# Nanobody mutants against a DUF2147 protein

The target is a DUF2147 domain-containing protein from Hyphomicrobiales.

Target sequence: MRVASATLVAVGILSSGGAWASPEKMTGTWSRGDGLAAVRINKCGAAICAVNTWVKDPSNGEKVGDRLVMNVSPKEDGKLSGTAFDPQRNLTYRIDISVADQSMKTRGCVLGGLLCKSVGWTKQ

Starting nanobody, numbered sequentially rather than by an antibody scheme: QLQLVESGGGLVQAGGSMRLSCAASGSISGKIMGWHRQAPGKQRELVAAIAGGQGGADDSVKGRFTISRDNTKNTVYLQMNSLKVEDTAVYYCARLTADGFDVYYWGQGTQVTVSS

Predicted structure:
């Protein structure tokens, strides 16, 4: 899932040492449900970055090292929402993320929801 | 082999209007078509797209730019109103992939210059 950055806001998730506690479930290595890519997700400054660690067929324009920069915060329904920036395509998405211990679903949209793509992920 | 040829660009004063056209050498029916722009020193960015009969525009141009298509003429249009100096860019017509997040083909681009 690839989208671009927005202003970082520490949404009142907590007052302890980790202002970004909700995104912690995203950290790790994830396989994309189509079987064509895997990413490693870590904090990158105040944002969350996903970096491709494996790509089955780089001829489709996706390659190892591709980066997606996410700025997301929790919603009242337990999902994460915000923006994701894809610097390879200079493209910013509105992104919604449902993350559990071993699975994640991402939905990225552009143009006010005209174009959307939903992707499932499994933790390695 | 599909060719996309933009026309209608040029110089316009801020607050003015301009309509860009994109003629395709083959059928665009059933395809997702879009407009991108590239301002000096910046990367190319998606401005608007049309999928079926539904068009949408980026928030930065919402309410000012409208995309449309005429399948009988294999032509896509971008109507640009209330133009601002920051709209100055080369505008590219594009045929997008089926999910709309990548580009199959670009046009050659047409320059739009908005003067204050």
């Amino acid at each position: 899932m690839r989208v671009a950055s927005a202003t970082l806001v520490a949404v009142g998730i907590l007052s302890s040492g980790g202002a970004w506690a909700s995104p912690e479930k995203m950290t790790g290595t994830w396989s994309r449900g189509d079987g064509l890519a895997a990413v490693r997700i870590n904090k990158c400054g105040a944002a969350i970055c996903a970096v491709n660690t494996w790509v089955k067929d780089p001829s489709n324009g996706e390659k190892v090292g591709d980066r997606l920069v996410m700025n997301v915060s929790p919603k009242e329904d337990g999902k994460l929402s915000g923006t994701a920036f894809d610097p390879q395509r200079n493209l910013t998405y509105r992104i919604d993320i449902s993350v559990a211990d071993q699975s994640m679903k991402t939905r990225g949209c552009v143009l006010g929801g005209l174009l959307c793509k939903s992707v499932g992920w499994t933790k390695q | 082999q599909l060719q996309l040829v933009e026309s209608g660009g040029g110089l316009v004063q801020a607050g003015g209007s301009m309509r860009l056209s994109c003629a395709a050498s083959g059928s665009i029916s059933g395809k997702i078509m879009g407009w991108h722009r590239q301002a000096p020193g910046k990367q190319r960015e998606l401005v608007a797209a049309i999928a079926g009969g539904q068009g949408g525009a980026d928030d930065s141009v919402k309410g000012r730019f409208t995309i449309s298509r005429d399948n009988t003429k294999n032509t896509v249009y971008l109507q640009m109103n209330s133009l601002k100096v920051e709209d100055t860019a080369v505008y590219y017509c594009a045929r997008l992939t089926a999910d709309g997040f990548d580009v199959y083909y670009w046009g050659q681009g047409t320059q739009v210059t908005v003067s204050s």

Every structure and every effect on binding here is computed, not measured.

## 1. G100Y and F101S

Mutating the starting design, the initial reference, with G100Y and F101S is predicted to weaken binding. In CDR3, G100 grazes target L115, while F101 rests against target Y93, V110, L115, C116 and K117. The mutant cannot be placed reliably, perhaps because serine leaves this largely hydrophobic patch uncovered or tyrosine crowds the loop.

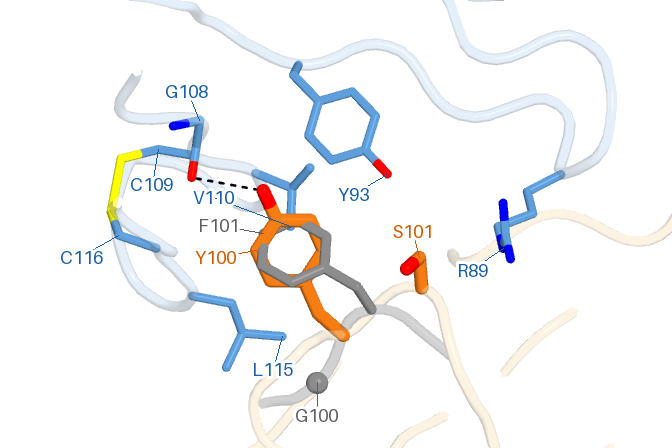
G100Y and F101S near target Y93, V110 and L115, with old side chains gray, new ones orange and target residues blue. Throughout, dashed lines are the polar contacts of just the one model drawn; the text goes by what most predictions agree on, which may be fewer bonds.

## 2. L96Y and D102S

With L96Y and D102S, the nanobody is far less likely to bind, by the model. The reference's CDR3 brushes target L115 with L96 and forms a salt bridge to target R89 with D102. No dependable pose emerges, and either the missing charge or the added bulk could be responsible.

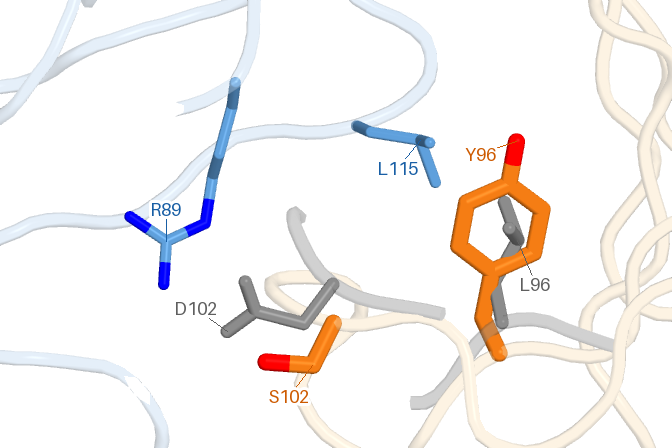
L96Y and D102S laid onto the reference pose, beside target R89 and L115.

## 3. D99L and D102L

D99L with D102L is predicted to be tolerated. These CDR3 aspartates form salt bridges to target K117 and R89, respectively. The mutant docks differently: L99 makes a backbone hydrogen bond to target Y93 and lies against G108, C116 and K117, while L102 meets target L91 and Y93. Nonpolar packing seems to compensate for the lost charge pairs. The reference stays.

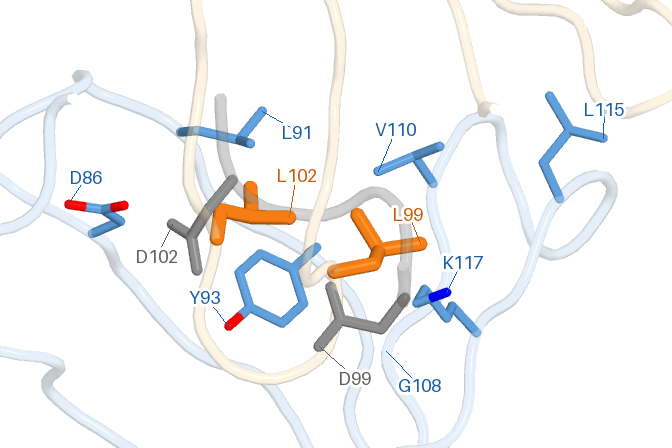
D99L and D102L near target L91, Y93 and K117, with the old binder laid onto the new pose.

## 4. D58E and D102E

The D58E, D102E mutant ranks about level with the reference and is not kept. Position 58 in CDR2 stays peripheral, skimming target L91 as well as L111. E102 preserves the salt bridge to target R89, which apparently accepts a longer acid.

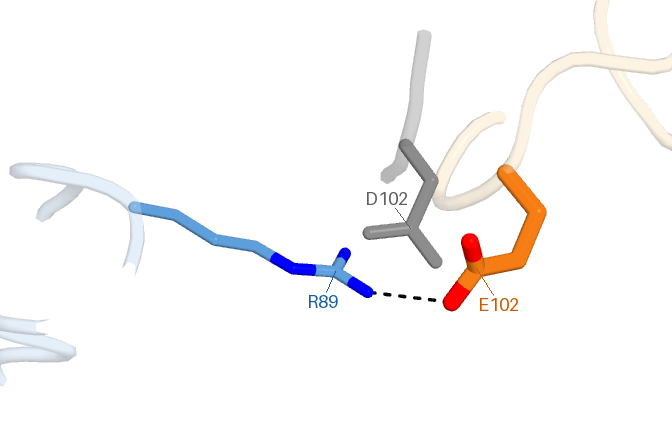
D102E beside target R89.

## 5. G55E and F101N

Together, G55E and F101N are predicted to be highly damaging. G55 in CDR2 only grazes target L114, whereas F101 covers the patch around target V110. The mutant has no trustworthy pose. Polar asparagine is probably a poor substitute for the ring, though glutamate near a leucine may also cost something.

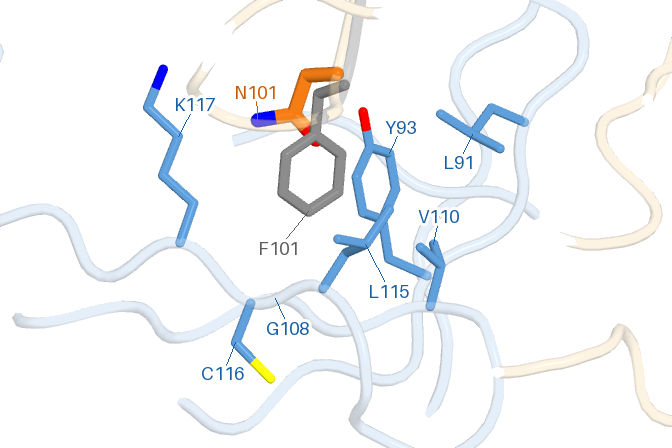
F101N laid onto the reference pose, among target Y93, V110 and L115.

## 6. A57V and Y104L

A57V with Y104L is predicted to strengthen binding, and this mutant becomes the reference. In CDR2, A57 lightly touches target L111, and valine extends that touch to G112. Position 104 in CDR3 has no persistent target contact either way, so the contacts do little to explain the gain.

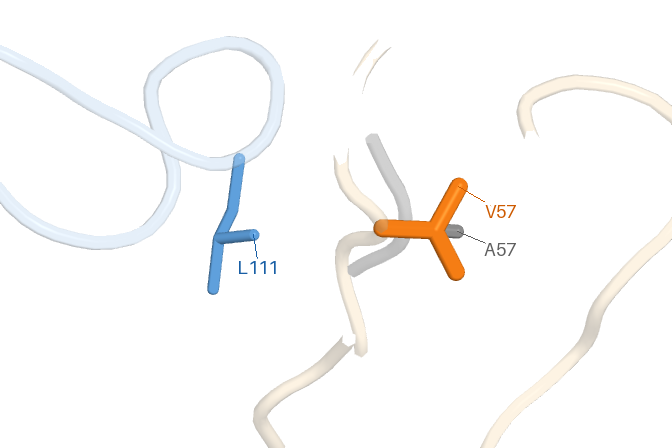
A57V beside target L111.

## 7. G55A and F101G

The modelled interaction gets much weaker with G55A and F101G. Alanine adds just a methyl group near target L114, while glycine removes the whole ring that lies on target Y93, V110 and L115. That loss is the likelier reason no reliable pose remains, although the mutations are not separated.

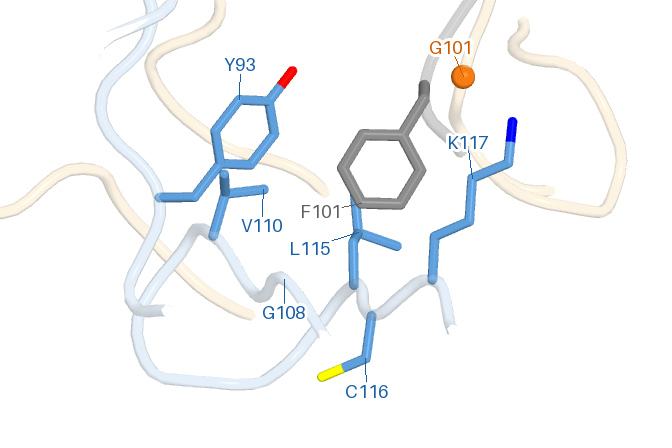
F101G laid onto the reference pose, facing target Y93, V110 and L115.

## 8. G55F and D102E

Combining G55F and D102E gives a mutant that ranks worse. E102 still pairs with target R89, and F55, despite its size, has only glycine's faint contact with target L114. Since mutant 4 tolerates D102E, suspicion falls on G55F, possibly through lost backbone flexibility.

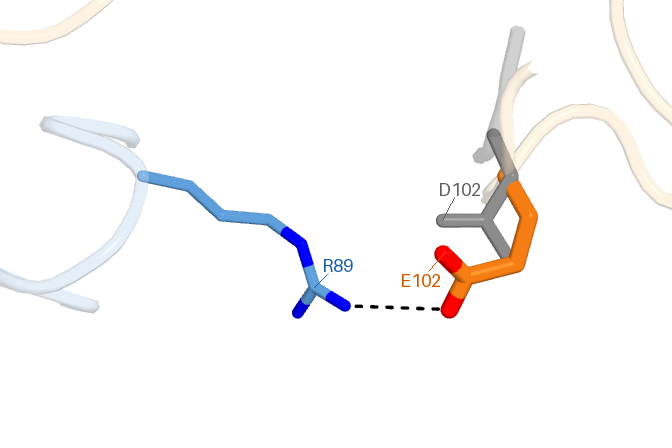
D102E next to target R89.

## 9. D58Y and D99Y

D58Y and D99Y are predicted to weaken binding greatly. In the reference, D58 skims target L111 and D99 pairs with target K117, but the mutant's placement is uncertain. Mutant 3 manages without that salt bridge, so the bulk of the tyrosines may matter alongside the lost charge.

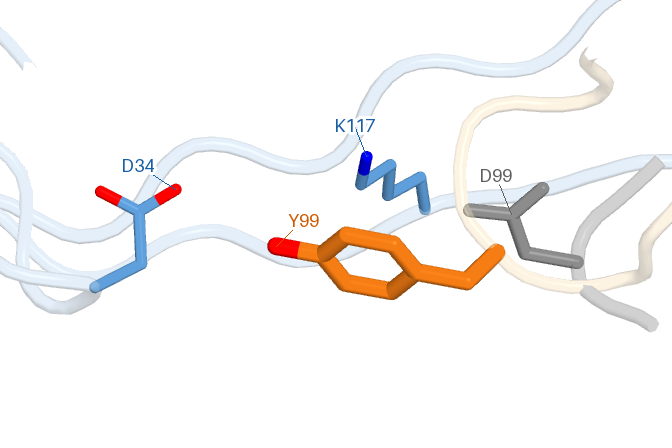
D99Y laid onto the reference pose, with target D34 and K117.

## 10. I32R and F101V

By the model, I32R with F101V makes binding less likely. Position 32 in CDR1 leans on target L115 as either residue. V101 contacts target L91, Y93 and L115 but loses V110, C116 and K117, suggesting that hydrophobicity without the ring's reach is not enough. The new charge at 32 may contribute too.

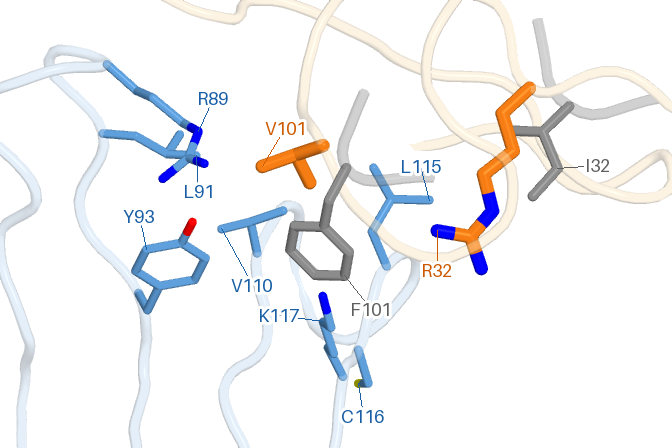
I32R and F101V with target L91, Y93, V110 and L115.

## 11. G100V and F101Y

The G100V, F101Y mutant ranks far worse. The original pair sits by target L115, and the new pair yields no convincing pose. Tyrosine keeps the ring, but its hydroxyl may suit the nonpolar patch poorly, and branched valine may prevent a backbone shape that glycine allows.

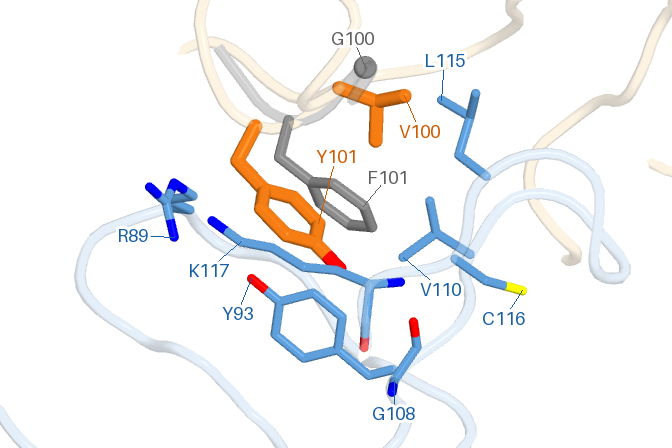
G100V and F101Y laid onto the reference pose, near target V110, L115 and C116.

## 12. D58A and D102E

D58A plus D102E leaves predicted binding about the same, and the reference stands. A58 grazes target L111 as aspartate does, and E102 holds the salt bridge to target R89. The charge at 58 appears dispensable.

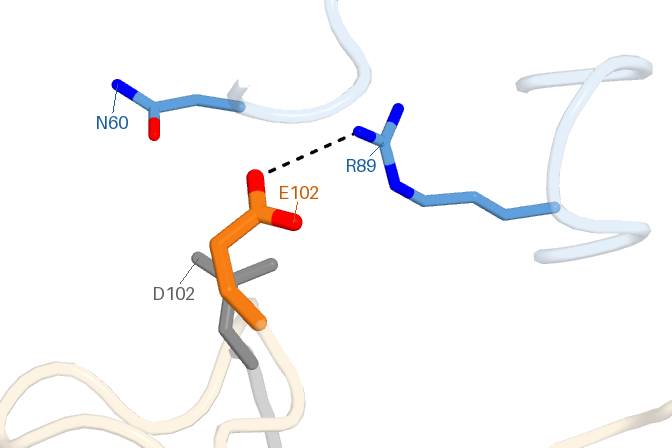
D102E with target N60 and R89.

## 13. A51K and V57Y

A51K and V57Y are predicted to be advantageous, and both are carried forward. In CDR2, A51 has no lasting target contact, but K51 reaches target L114, plausibly using the hydrocarbon stretch of its side chain. Y57, like valine, only brushes target L111 and G112. The new packing could explain the gain, but neither mutation is tested alone.

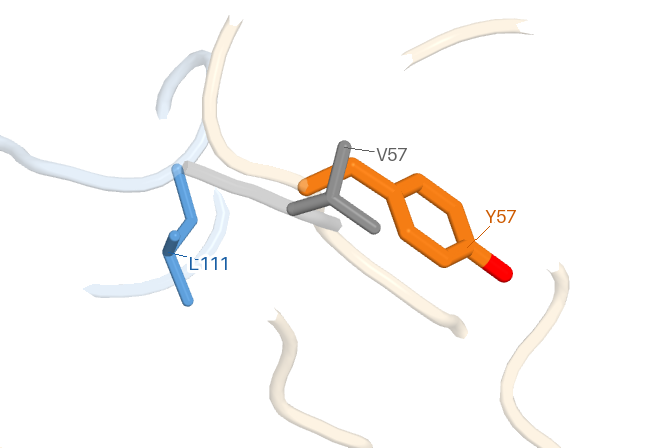
V57Y beside target L111.

## 14. Q54R and D102G

With Q54R and D102G, the modelled interaction gets weaker. Position 54 in CDR2 lies against target L114 before and after. G102 gives up the salt bridge to target R89 with no steady contact in return, which looks like the main cost.

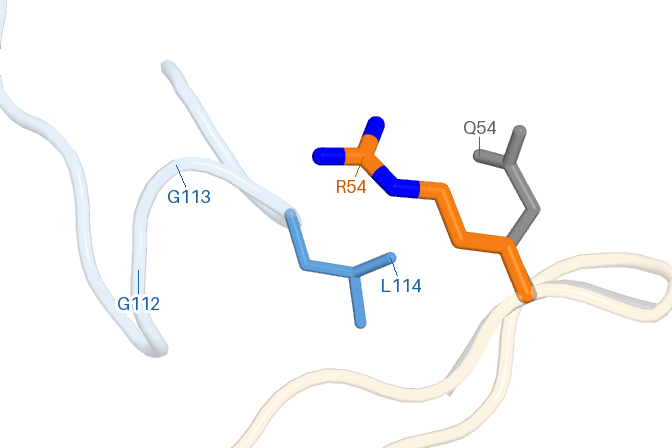
Q54R near target G112, G113 and L114.

## 15. F101N and D102Y

Pairing F101N with D102Y is predicted to be severely damaging. In the current reference, F101 makes a backbone hydrogen bond to target R89 and covers V110, L115, C116 and K117. N101 retains only target K117, and Y102 loses the salt bridge to target R89. Losing packing and charge pairing together probably accounts for the drop.

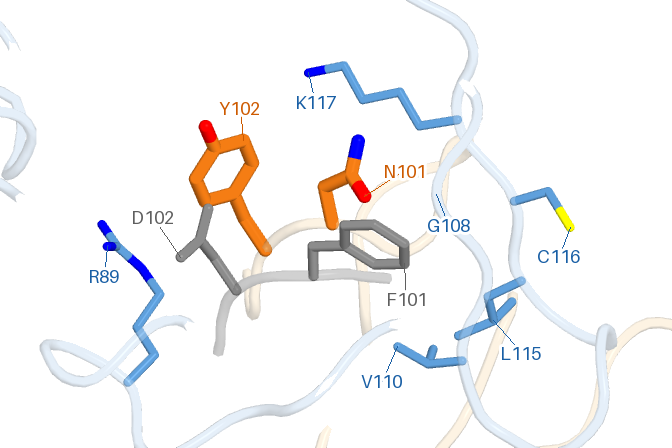
F101N and D102Y with target R89, V110, L115 and K117.

## 16. Q54R and L96K

The Q54R, L96K mutant is more likely to bind, by the model, and takes over as the reference. R54 keeps glutamine's packing against target L114, while K96 drops a faint contact with target L115. These contacts leave the gain unexplained. Q54R also appears in mutant 14, which adds to the suspicion that D102G is the liability there.

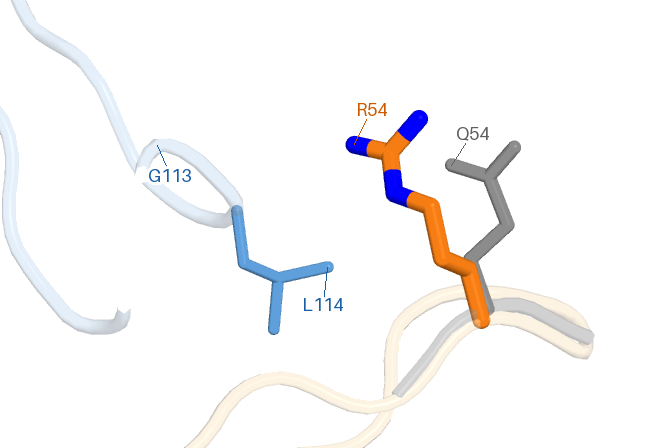
Q54R beside target G113 and L114.

## 17. F101G and D102E

F101G with D102E ranks far below the reference. E102 maintains the salt bridge to target R89, but G101 merely grazes that residue and leaves the hydrophobic patch entirely. As mutants 4 and 12 tolerate D102E, the missing ring is the probable cause.

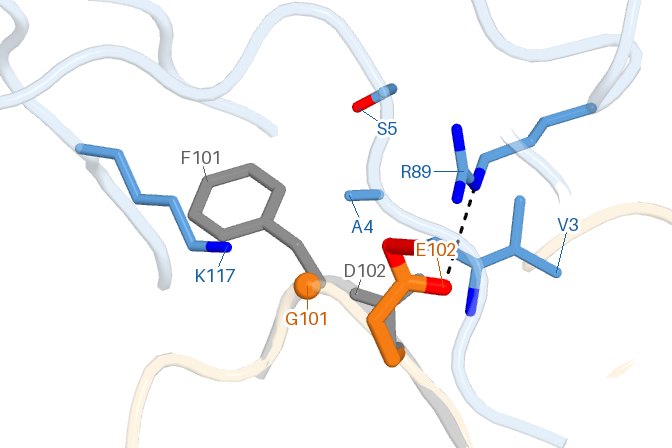
F101G and D102E near target R89 and K117, with the old binder laid onto the new pose.

## 18. R54Q and G100Y

Predicted binding weakens sharply with R54Q and G100Y. Q54 still rests on target L114. Y100 now presses on target L115 and C116, and binder K51 gains target L115, but F101 trades target L115, C116 and K117 for L91 and G108. Tyrosine seems to push the neighboring ring out of its seat, though the reversal at 54 may contribute.

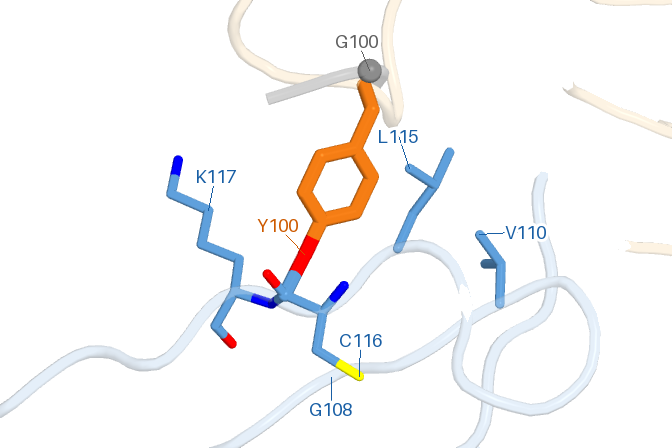
G100Y among target V110, L115, C116 and K117.

## The overall best design

Mutant 16 ranks highest, far better than the start. It carries A51K, Q54R, A57Y (by way of valine), L96K and Y104L, and its interface is predicted with confidence.

Final sequence: QLQLVESGGGLVQAGGSMRLSCAASGSISGKIMGWHRQAPGKQRELVAAIKGGRGGYDDSVKGRFTISRDNTKNTVYLQMNSLKVEDTAVYYCARKTADGFDVLYWGQGTQVTVSS

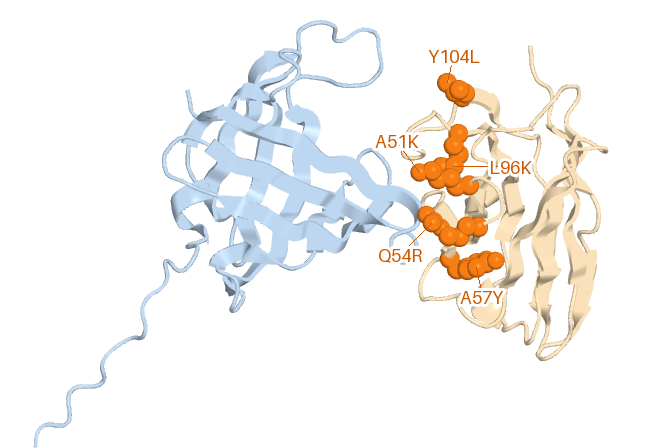
The whole final complex, with the target pale blue, the binder pale orange and side chains that differ from the start as orange spheres.

## What this target wants from a binder

Above all, the predictions favor phenylalanine at binder position 101, spanning target Y93, V110, L115, C116 and K117, with glycine beside it at 100. Every mutant replacing either ranks worse, although each carries a second mutation. Acids flank this pair: D99 meets target K117, and aspartate or glutamate at 102 meets target R89. Leucines at both positions are tolerated in a different pose, with no predicted gain.

Around this core, the favored side chains are hydrophobic or long enough to lay hydrocarbon against the target's leucines: I32 on target L115, K51 and R54 on target L114, and framework L46 on target L91 and L111. Framework Q43 also packs against target N90, to which binder R44 makes a backbone hydrogen bond. Binder Y57, K96 and L104 belong to favored mutants, but have no clear contact role.

The predictions argue against a small or polar residue at 101, bulk at 100 and probably at 55, and giving up either salt bridge without new packing to replace it.